# Designing an antibody Fv against an archaeal PD-(D/E)XK endonuclease-like domain-containing protein

Target sequence: MQKIDDIHGTEIRLYSNEMKLAGTADCIAKYDGELSIIDYKTKRSNQQEEWMTEHFIQATAYSEMFAELTGIDVNQIVILVSSEKNTRMEFIKKAEDYRGLLTQRLNQFYEILP

Starting Fv, numbered sequentially along each chain: VH: DVQLQESGPSLVKPSQTLSLTCSVTGDSITDSAFSWIRKFPGNRLEYMGFVLDERFTFYNPSLKSRISITRDTSKNQYYLDLNSVTTEDTATYYCANLITGYWGQGTLVTVSA VL: DIVLTQSPATLSVTPGNSVSLSCRASQSVSKNLHWYQQKSHESPRLLIKYASELMSGIPSRFSGSGSGTDFTLSINSVETEDFGMYFCQQTKDILMTFGGGTKLEIK

Computed backbone of the complex, before any changes:
Amino acid sequence: MQKIDDIHGTEIRLYSNEMKLAGTADCIAKYDGELSIIDYKTKRSNQQEEWMTEHFIQATAYSEMFAELTGIDVNQIVILVSSEKNTRMEFIKKAEDYRGLLTQRLNQFYEILP
Amino acid sequence: DVQLQESGPSLVKPSQTLSLTCSVTGDSITDSAFSWIRKFPGNRLEYMGFVLDERFTFYNPSLKSRISITRDTSKNQYYLDLNSVTTEDTATYYCANLITGYWGQGTLVTVSA
Amino acid sequence: DIVLTQSPATLSVTPGNSVSLSCRASQSVSKNLHWYQQKSHESPRLLIKYASELMSGIPSRFSGSGSGTDFTLSINSVETEDFGMYFCQQTKDILMTFGGGTKLEIK
Repeated sequence: MQKIDDIHGTEIRLYSNEMKLAGTADCIAKYDGELSIIDYKTKRSNQQEEWMTEHFIQATAYSEMFAELTGIDVNQIVILVSSEKNTRMEFIKKAEDYRGLLTQRLNQFYEILP
Repeated sequence: DVQLQESGPSLVKPSQTLSLTCSVTGDSITDSAFSWIRKFPGNRLEYMGFVLDERFTFYNPSLKSRISITRDTSKNQYYLDLNSVTTEDTATYYCANLITGYWGQGTLVTVSA
Repeated sequence: DIVLTQSPATLSVTPGNSVSLSCRASQSVSKNLHWYQQKSHESPRLLIKYASELMSGIPSRFSGSGSGTDFTLSINSVETEDFGMYFCQQTKDILMTFGGGTKLEIK
């Protein structure tokens, strides 16, 4: 799909002092005209949206990191999944809808780290 | 306190490269983006771009073929290079931190033959 | 590009009166709208971020409101130190843009 436009960066190192996390976002670009955190996944078979929740949480973390570093609030997250059976799936979510789950994952992560 | 200070030439000839330095002193969010903004005669502000780290910069598309923004973390300095200037590039140039909202004092650059 | 239109271009006021400055965005910026003050021969100073969050050290006579496309900066009981230029800025898009400014001057 050629919905991606204005690619601003790929393989972008991000981190958050507040969350004590770091990671690398695949792409920050406009998707259907809206600035987005874009993540690419390859699966052997089609995956249901519920399996993708952890990826939505990860992309939401990238949105929070980007805002902490730049002040720019990227609320659209896009997960693009392709399979070996030539099936493509597109998942578009709002980062604001996943912040609660992100907080839960951070609390669990904090409890098991020294 | 964080202080930002622009330095560089005040007069540049057309077709030359405008080069400015932003020096940062005091405590800052060391990995937040640093930006260049210019103010034209008539009070119009233009966002030029920012650098976050070596792997992420953003340039205003109207300037993309001519602009470079870089940094030297060992010197706490940020740099602007604007190639092939014309009289339309005459402006006051500011460096700024996007997160804190701190701006430098600005430096007037005149492009004239 | 997201265009920010500020009005009025110039606002003349007697100290002690209250004023409101308008910023209108060409498309929704949600709450990603910020206000700066720039006095003569000074750097811009951030007053309000995210439409309504007053920055530390800014007098409480300043306030901001709005969301989406329509935003207002209000100054209650203008003081002589408040005269100067006021700019809005959006950070919804990676290409940040500024309004054309409102000049606040003594009547």

All structures and binding changes here are computed predictions, not laboratory measurements.

## CDR-H2 and the neighboring loops

Round 1. VH Leu52 packs against target Leu69. What does asparagine in its place do?

Result: The variant is predicted to bind much more weakly and has no reliable pose. A polar amide is probably a poor partner for the target's leucine.

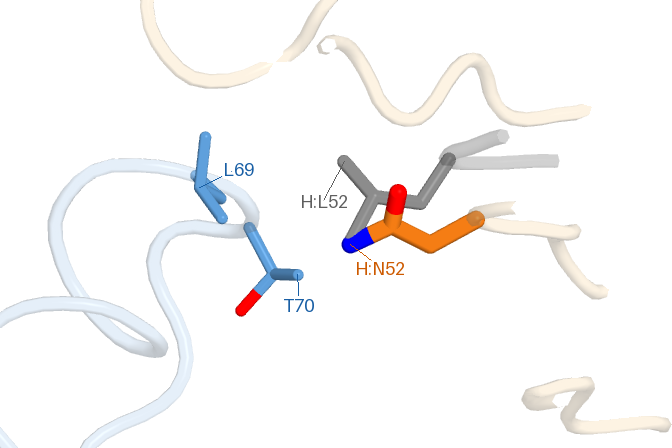
Asparagine in place of VH Leu52 near target Leu69 and Thr70, with the old side chain gray, the new one orange and target residues blue. Here and below, any dashes link polar atoms that lie close in one sampled model; some don't hold up in repeat predictions, and the text doesn't count them.

Round 2. VH Ile99 packs on target Leu69 and Thr70, VL Thr91 grazes target Gly71 to Asp73, and VL Asp93 forms a salt bridge with target Lys30. What if they become histidine, methionine and tyrosine, respectively?

Result: The calculation disfavors the set. His99 shifts to target Thr70 and Gly71, Met91 rests on Gly71, and Tyr93 finds no lasting partner. The lost salt bridge is one plausible cost.

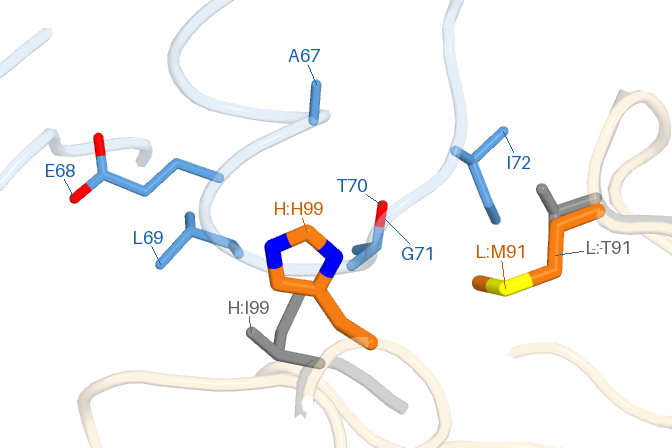
Histidine at VH 99 and methionine at VL 91 beside target Ala67 to Ile72.

Round 3. How does aspartate fare alone in place of the lightly engaged VL Thr91?

Result: Predicted binding is about the same, so the parent stays. Asp91 only brushes target Gly71, suggesting that this position contributes little in the current pose.

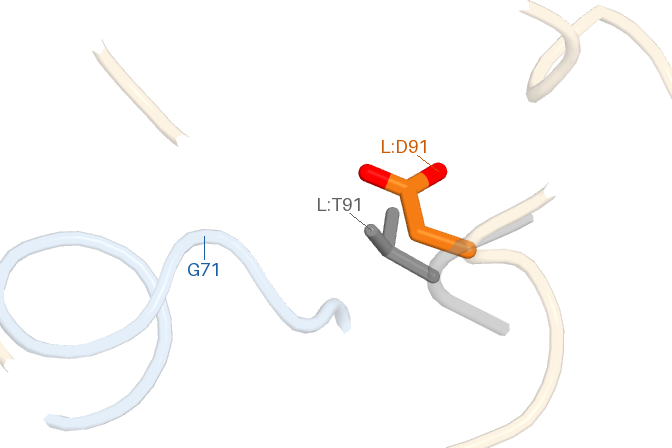
Aspartate in place of VL Thr91 near target Gly71.

Round 4. VH Asp31 hydrogen-bonds to target Tyr15, VH Phe56 covers target His8, Gly9, Ile12 and Phe66, and VH Phe58 packs on His8. What happens with alanine, methionine and histidine, respectively?

Result: The calculation shows no real preference, and the parent is kept. Ala31 and His58 make only glancing contacts, but Met56 still reaches target His8, Ile12 and Phe66, and VH Ser32 now packs on Leu69. Flexible, nonpolar methionine may stand in for the ring.

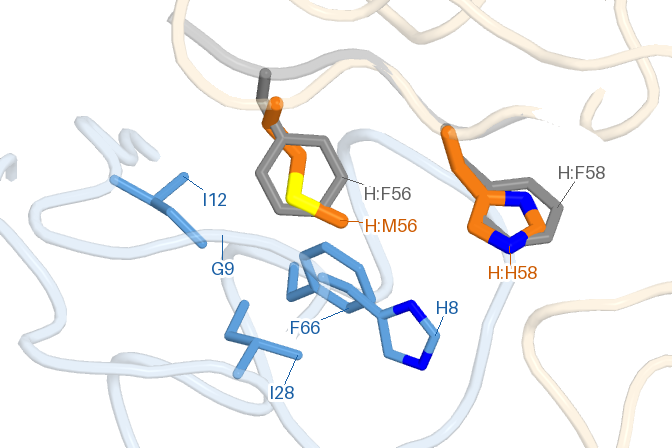
Methionine at VH 56 and histidine at VH 58 near target His8, Ile12 and Phe66.

Round 5. VH Arg55 lies against the like-charged target Arg13, VL Thr91 skims the target's Gly71 loop, and VL Ile94 packs on target His8. What do valine, tryptophan and tyrosine in these respective places do?

Result: Much weaker binding is predicted, with no dependable pose. Two new aromatic rings may crowd CDR-L3, though the mutations cannot be judged separately.

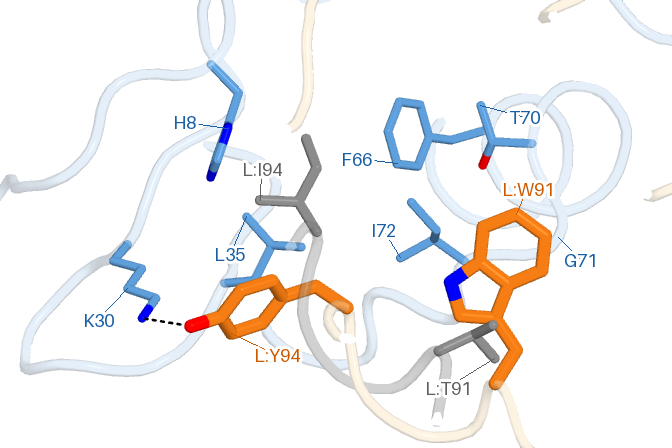
Tryptophan at VL 91 and tyrosine at VL 94 near target His8, Leu35, Phe66 and Ile72.

## The target's helix end and nearby strands

Round 6. VH Ile99, in CDR-H3, sits on target Leu69 and Thr70 at the end of a helix. What follows from alanine in its place?

Result: This variant is predicted to bind more tightly and becomes the parent. Ala99 only skims target Ala67 to Gly71, and VH Asp31 loses its hydrogen bond to Tyr15. However, VL Tyr50 now hydrogen-bonds to target Asp73, and VL Thr91 packs on Gly71. The smaller side chain probably lets the light chain settle closer.

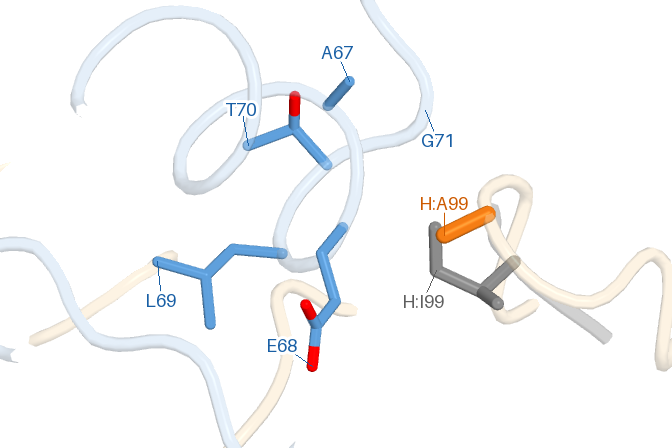
Alanine in place of VH Ile99 beside target Ala67 to Gly71.

Round 7. VL Ile94 now touches target His8, Leu35 and Ile72. What about leucine, its isomer?

Result: Leucine is disfavored by the calculation. It adds contact with target Phe66, but VH Phe50 leaves Ile72, VL Asn32 leaves Asp73, and VL Tyr50 loses its hydrogen bond. The different branching may nudge the Fv away from that loop.

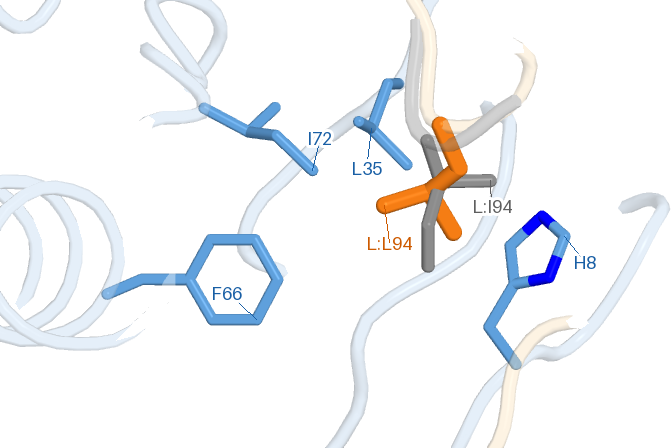
Leucine in place of VL Ile94 among target His8, Leu35, Phe66 and Ile72.

Round 8. VH Arg55 remains close to target Arg13. What does serine in its place do?

Result: Predicted binding hardly changes, and arginine stays. Ser55 removes the charge repulsion and hydrogen-bonds to the backbone of target Arg13. Lost contacts from VL Tyr50 to Asp73 and VL Thr91 to Gly71 may cancel the gain.

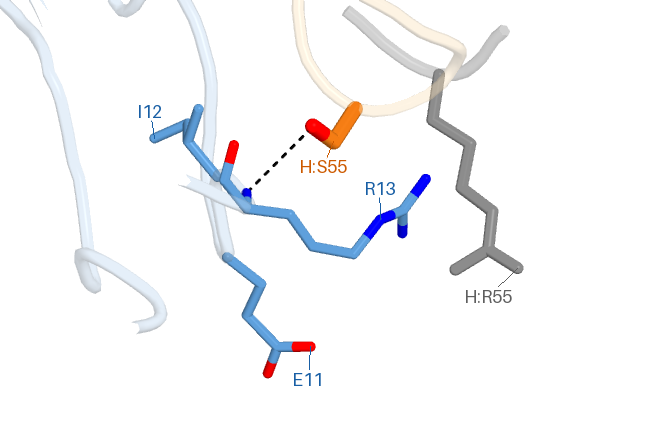
Serine in place of VH Arg55 near target Glu11, Ile12 and Arg13.

Round 9. VH Leu52 packs on target Leu69, VH Phe56 covers the target's Ile12 and Phe66 patch, and VH Ala99 skims the helix end. How do proline, histidine and glycine fare in their respective places?

Result: The calculation strongly disfavors them and yields no trustworthy pose. Two hydrophobic contacts are altered at once, and proline and glycine could reshape their loops, so the cause is unresolved.

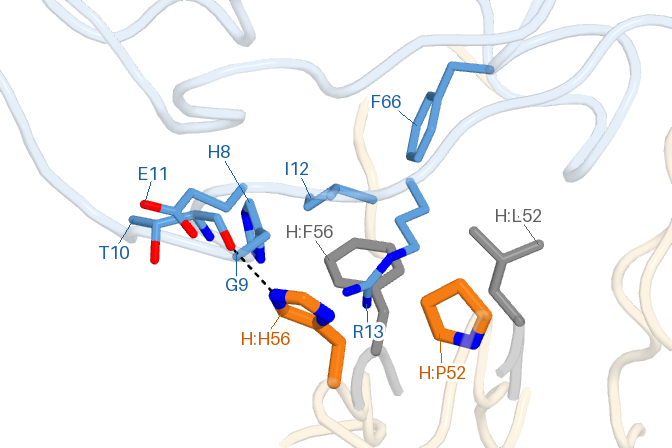
Proline at VH 52 and histidine at VH 56 near target His8 to Arg13 and Phe66.

## The target loop around Asp73

Round 10. VH Ala99 lightly touches the helix, VL Thr91 packs on target Gly71 and hydrogen-bonds to Asp73, and VL Asp93 pairs with target Lys30. What if glutamine replaces the first and tyrosines replace the other two?

Result: The variant is predicted to bind far more weakly. Gln99 hydrogen-bonds to the backbone of target Glu68, but Tyr91 keeps only Gly71 and Tyr93 has no steady contact. VL Asn32 and Tyr50 also leave Asp73. Added bulk may hold the light chain off the loop.

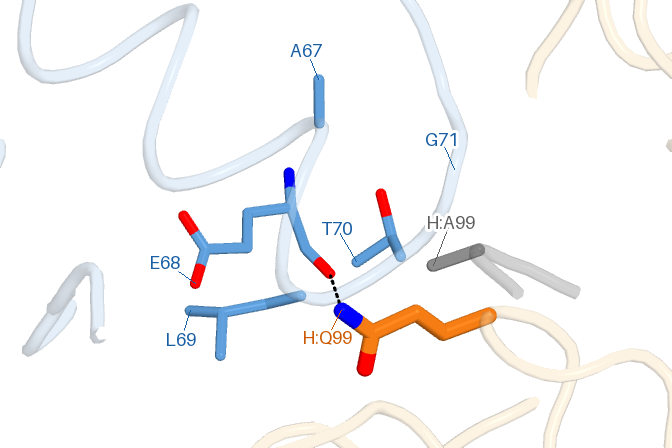
Glutamine in place of VH Ala99 beside target Ala67 to Gly71.

Round 11. VL Asn32, in CDR-L1, packs on target Asp73. What does glutamate in its place do?

Result: Weaker binding is predicted. Glu32 sets one negative charge beside another, while VL Tyr50 and Thr91 lose contacts with the loop. Repulsion is the likely reason.

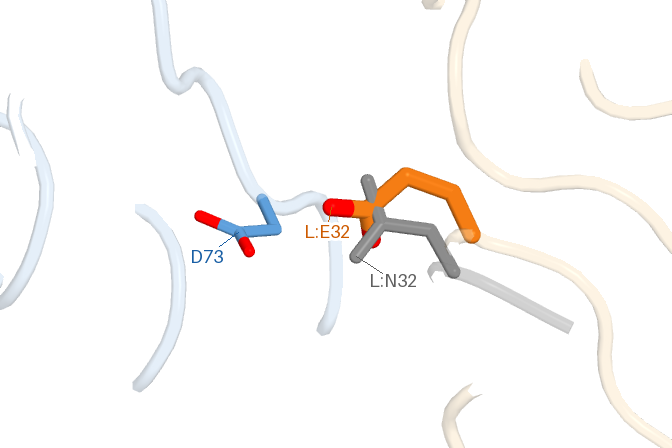
Glutamate in place of VL Asn32 next to target Asp73.

Round 12. VH Arg55 is near target Arg13, VH Ala99 borders the helix, and VL Tyr50 hydrogen-bonds to target Asp73. How do tryptophan, histidine and glutamate fare there, respectively?

Result: The combination is disfavored by the calculation. His99 bonds to the backbone of target Glu68, but Trp55 and Glu50 find no stable partners, and VL Asn32 and Thr91 lose loop contacts. The new bond apparently cannot offset a loosened hold on Asp73.

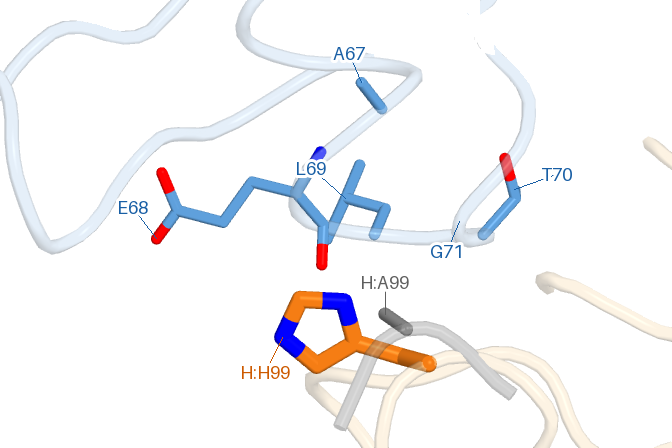
Histidine in place of VH Ala99 beside target Ala67 to Gly71.

## The patch around target His8 and its flanks

Round 13. VH Phe56 spans target His8, Gly9, Ile12 and Phe66. What happens with isoleucine in its place?

Result: The variant is predicted to bind more weakly. Ile56 touches only target Ile12. It is hydrophobic but seems to lack the reach of phenylalanine or methionine.

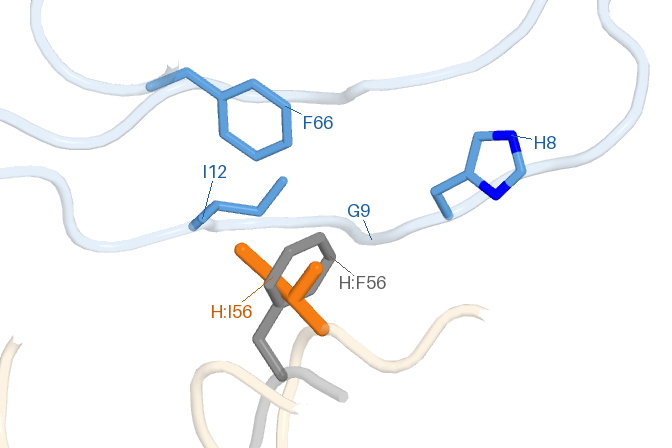
Isoleucine in place of VH Phe56 near target His8, Gly9, Ile12 and Phe66.

Round 14. VH Asp53 now barely meets target Arg13, VL Asn32 packs on target Asp73, and VL Ile94 touches target His8, Leu35 and Ile72. What do asparagine, serine and leucine do in these respective places?

Result: The calculation favors the trio, which becomes the parent. Asn53 hydrogen-bonds to the backbone of target Arg13, Ser32 hydrogen-bonds to Asp73, and Leu94 adds Phe66. Since leucine alone was disfavored, the new polar contacts may compensate for it or accommodate it, but neither is tested separately.

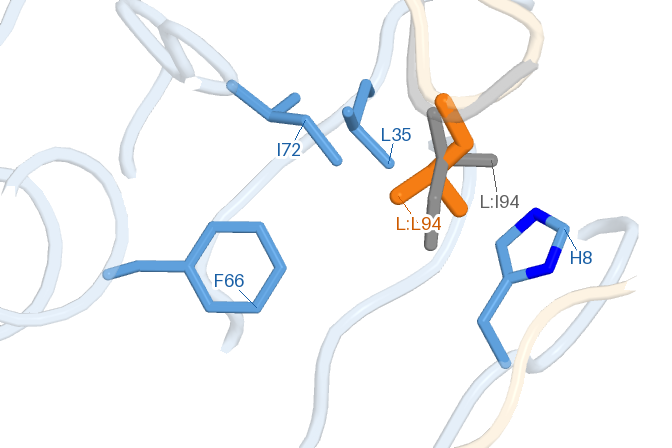
Leucine in place of VL Ile94 among target His8, Leu35, Phe66 and Ile72.

Round 15. VH Ala33 packs on target Thr70 and forms a backbone hydrogen bond with Leu69. VH Phe56 covers its patch, now including target Ile28, and VH Phe58 touches target His8. What if leucine replaces the alanine and tyrosines replace both phenylalanines?

Result: Binding is predicted to be much weaker. The tyrosines keep most of the ring contacts, apart from target Ile28, but Leu33 loses the backbone bond and VH Phe50 leaves Ile72. Leucine may push the helix away, although the added hydroxyls could also contribute.

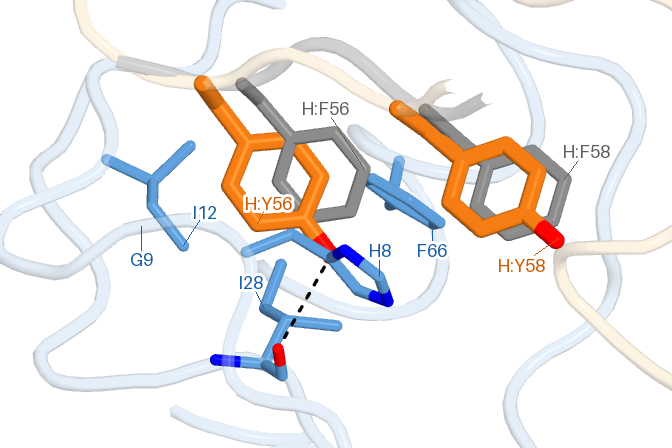
Tyrosines at VH 56 and 58 near target His8, Gly9, Ile12, Ile28 and Phe66.

## What this target wants from a binder

The best design comes from round 14 and carries VH Asn53 and Ala99 with VL Ser32 and Leu94. It is predicted to bind more tightly than the start, with moderate confidence in the modelled interface.

Its sequence: VH: DVQLQESGPSLVKPSQTLSLTCSVTGDSITDSAFSWIRKFPGNRLEYMGFVLNERFTFYNPSLKSRISITRDTSKNQYYLDLNSVTTEDTATYYCANLATGYWGQGTLVTVSA VL: DIVLTQSPATLSVTPGNSVSLSCRASQSVSKSLHWYQQKSHESPRLLIKYASELMSGIPSRFSGSGSGTDFTLSINSVETEDFGMYFCQQTKDLLMTFGGGTKLEIK

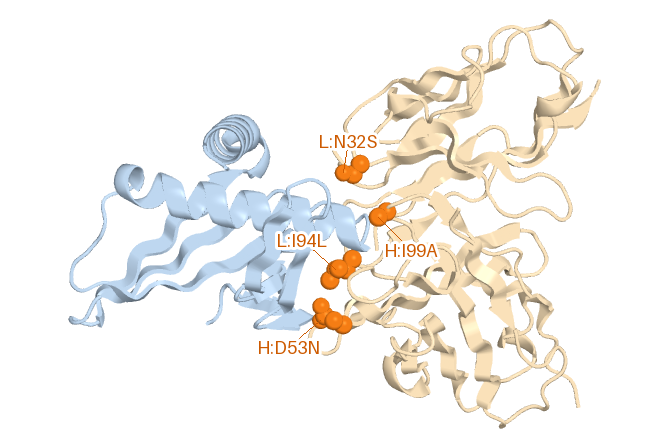
The final complex, with the target pale blue, the binder pale orange and side chains that differ from the start as orange spheres.

The predictions favor a hydrophobic center: leucine at VH 52 against target Leu69, and a far-reaching nonpolar side chain such as phenylalanine at VH 56 over target His8, Ile12 and Phe66. VH Phe50 and VL Leu94 and Met96 cover target Ile72. Beside the helix end, alanine is preferred at VH 99, and the alanine at VH 33 keeps a backbone bond to target Leu69.

Around that center, the best model surrounds target Asp73 with neutral hydrogen-bond donors: VL Ser32, Tyr50 and Thr91. VH Asn53 bonds to the backbone of target Arg13. Salt bridges link VL Asp93 to target Lys30, VL Lys92 to target Glu34, and VH Arg55 to target Glu11, though serine at VH 55 was tolerated.

The predictions argue against asparagine at VH 52, isoleucine at VH 56 and a negative charge at VL 32. Bulky replacements at VH 33, VH 99 and VL 91, and loss of VL Asp93, also merit caution, although they appear only in disfavored combinations.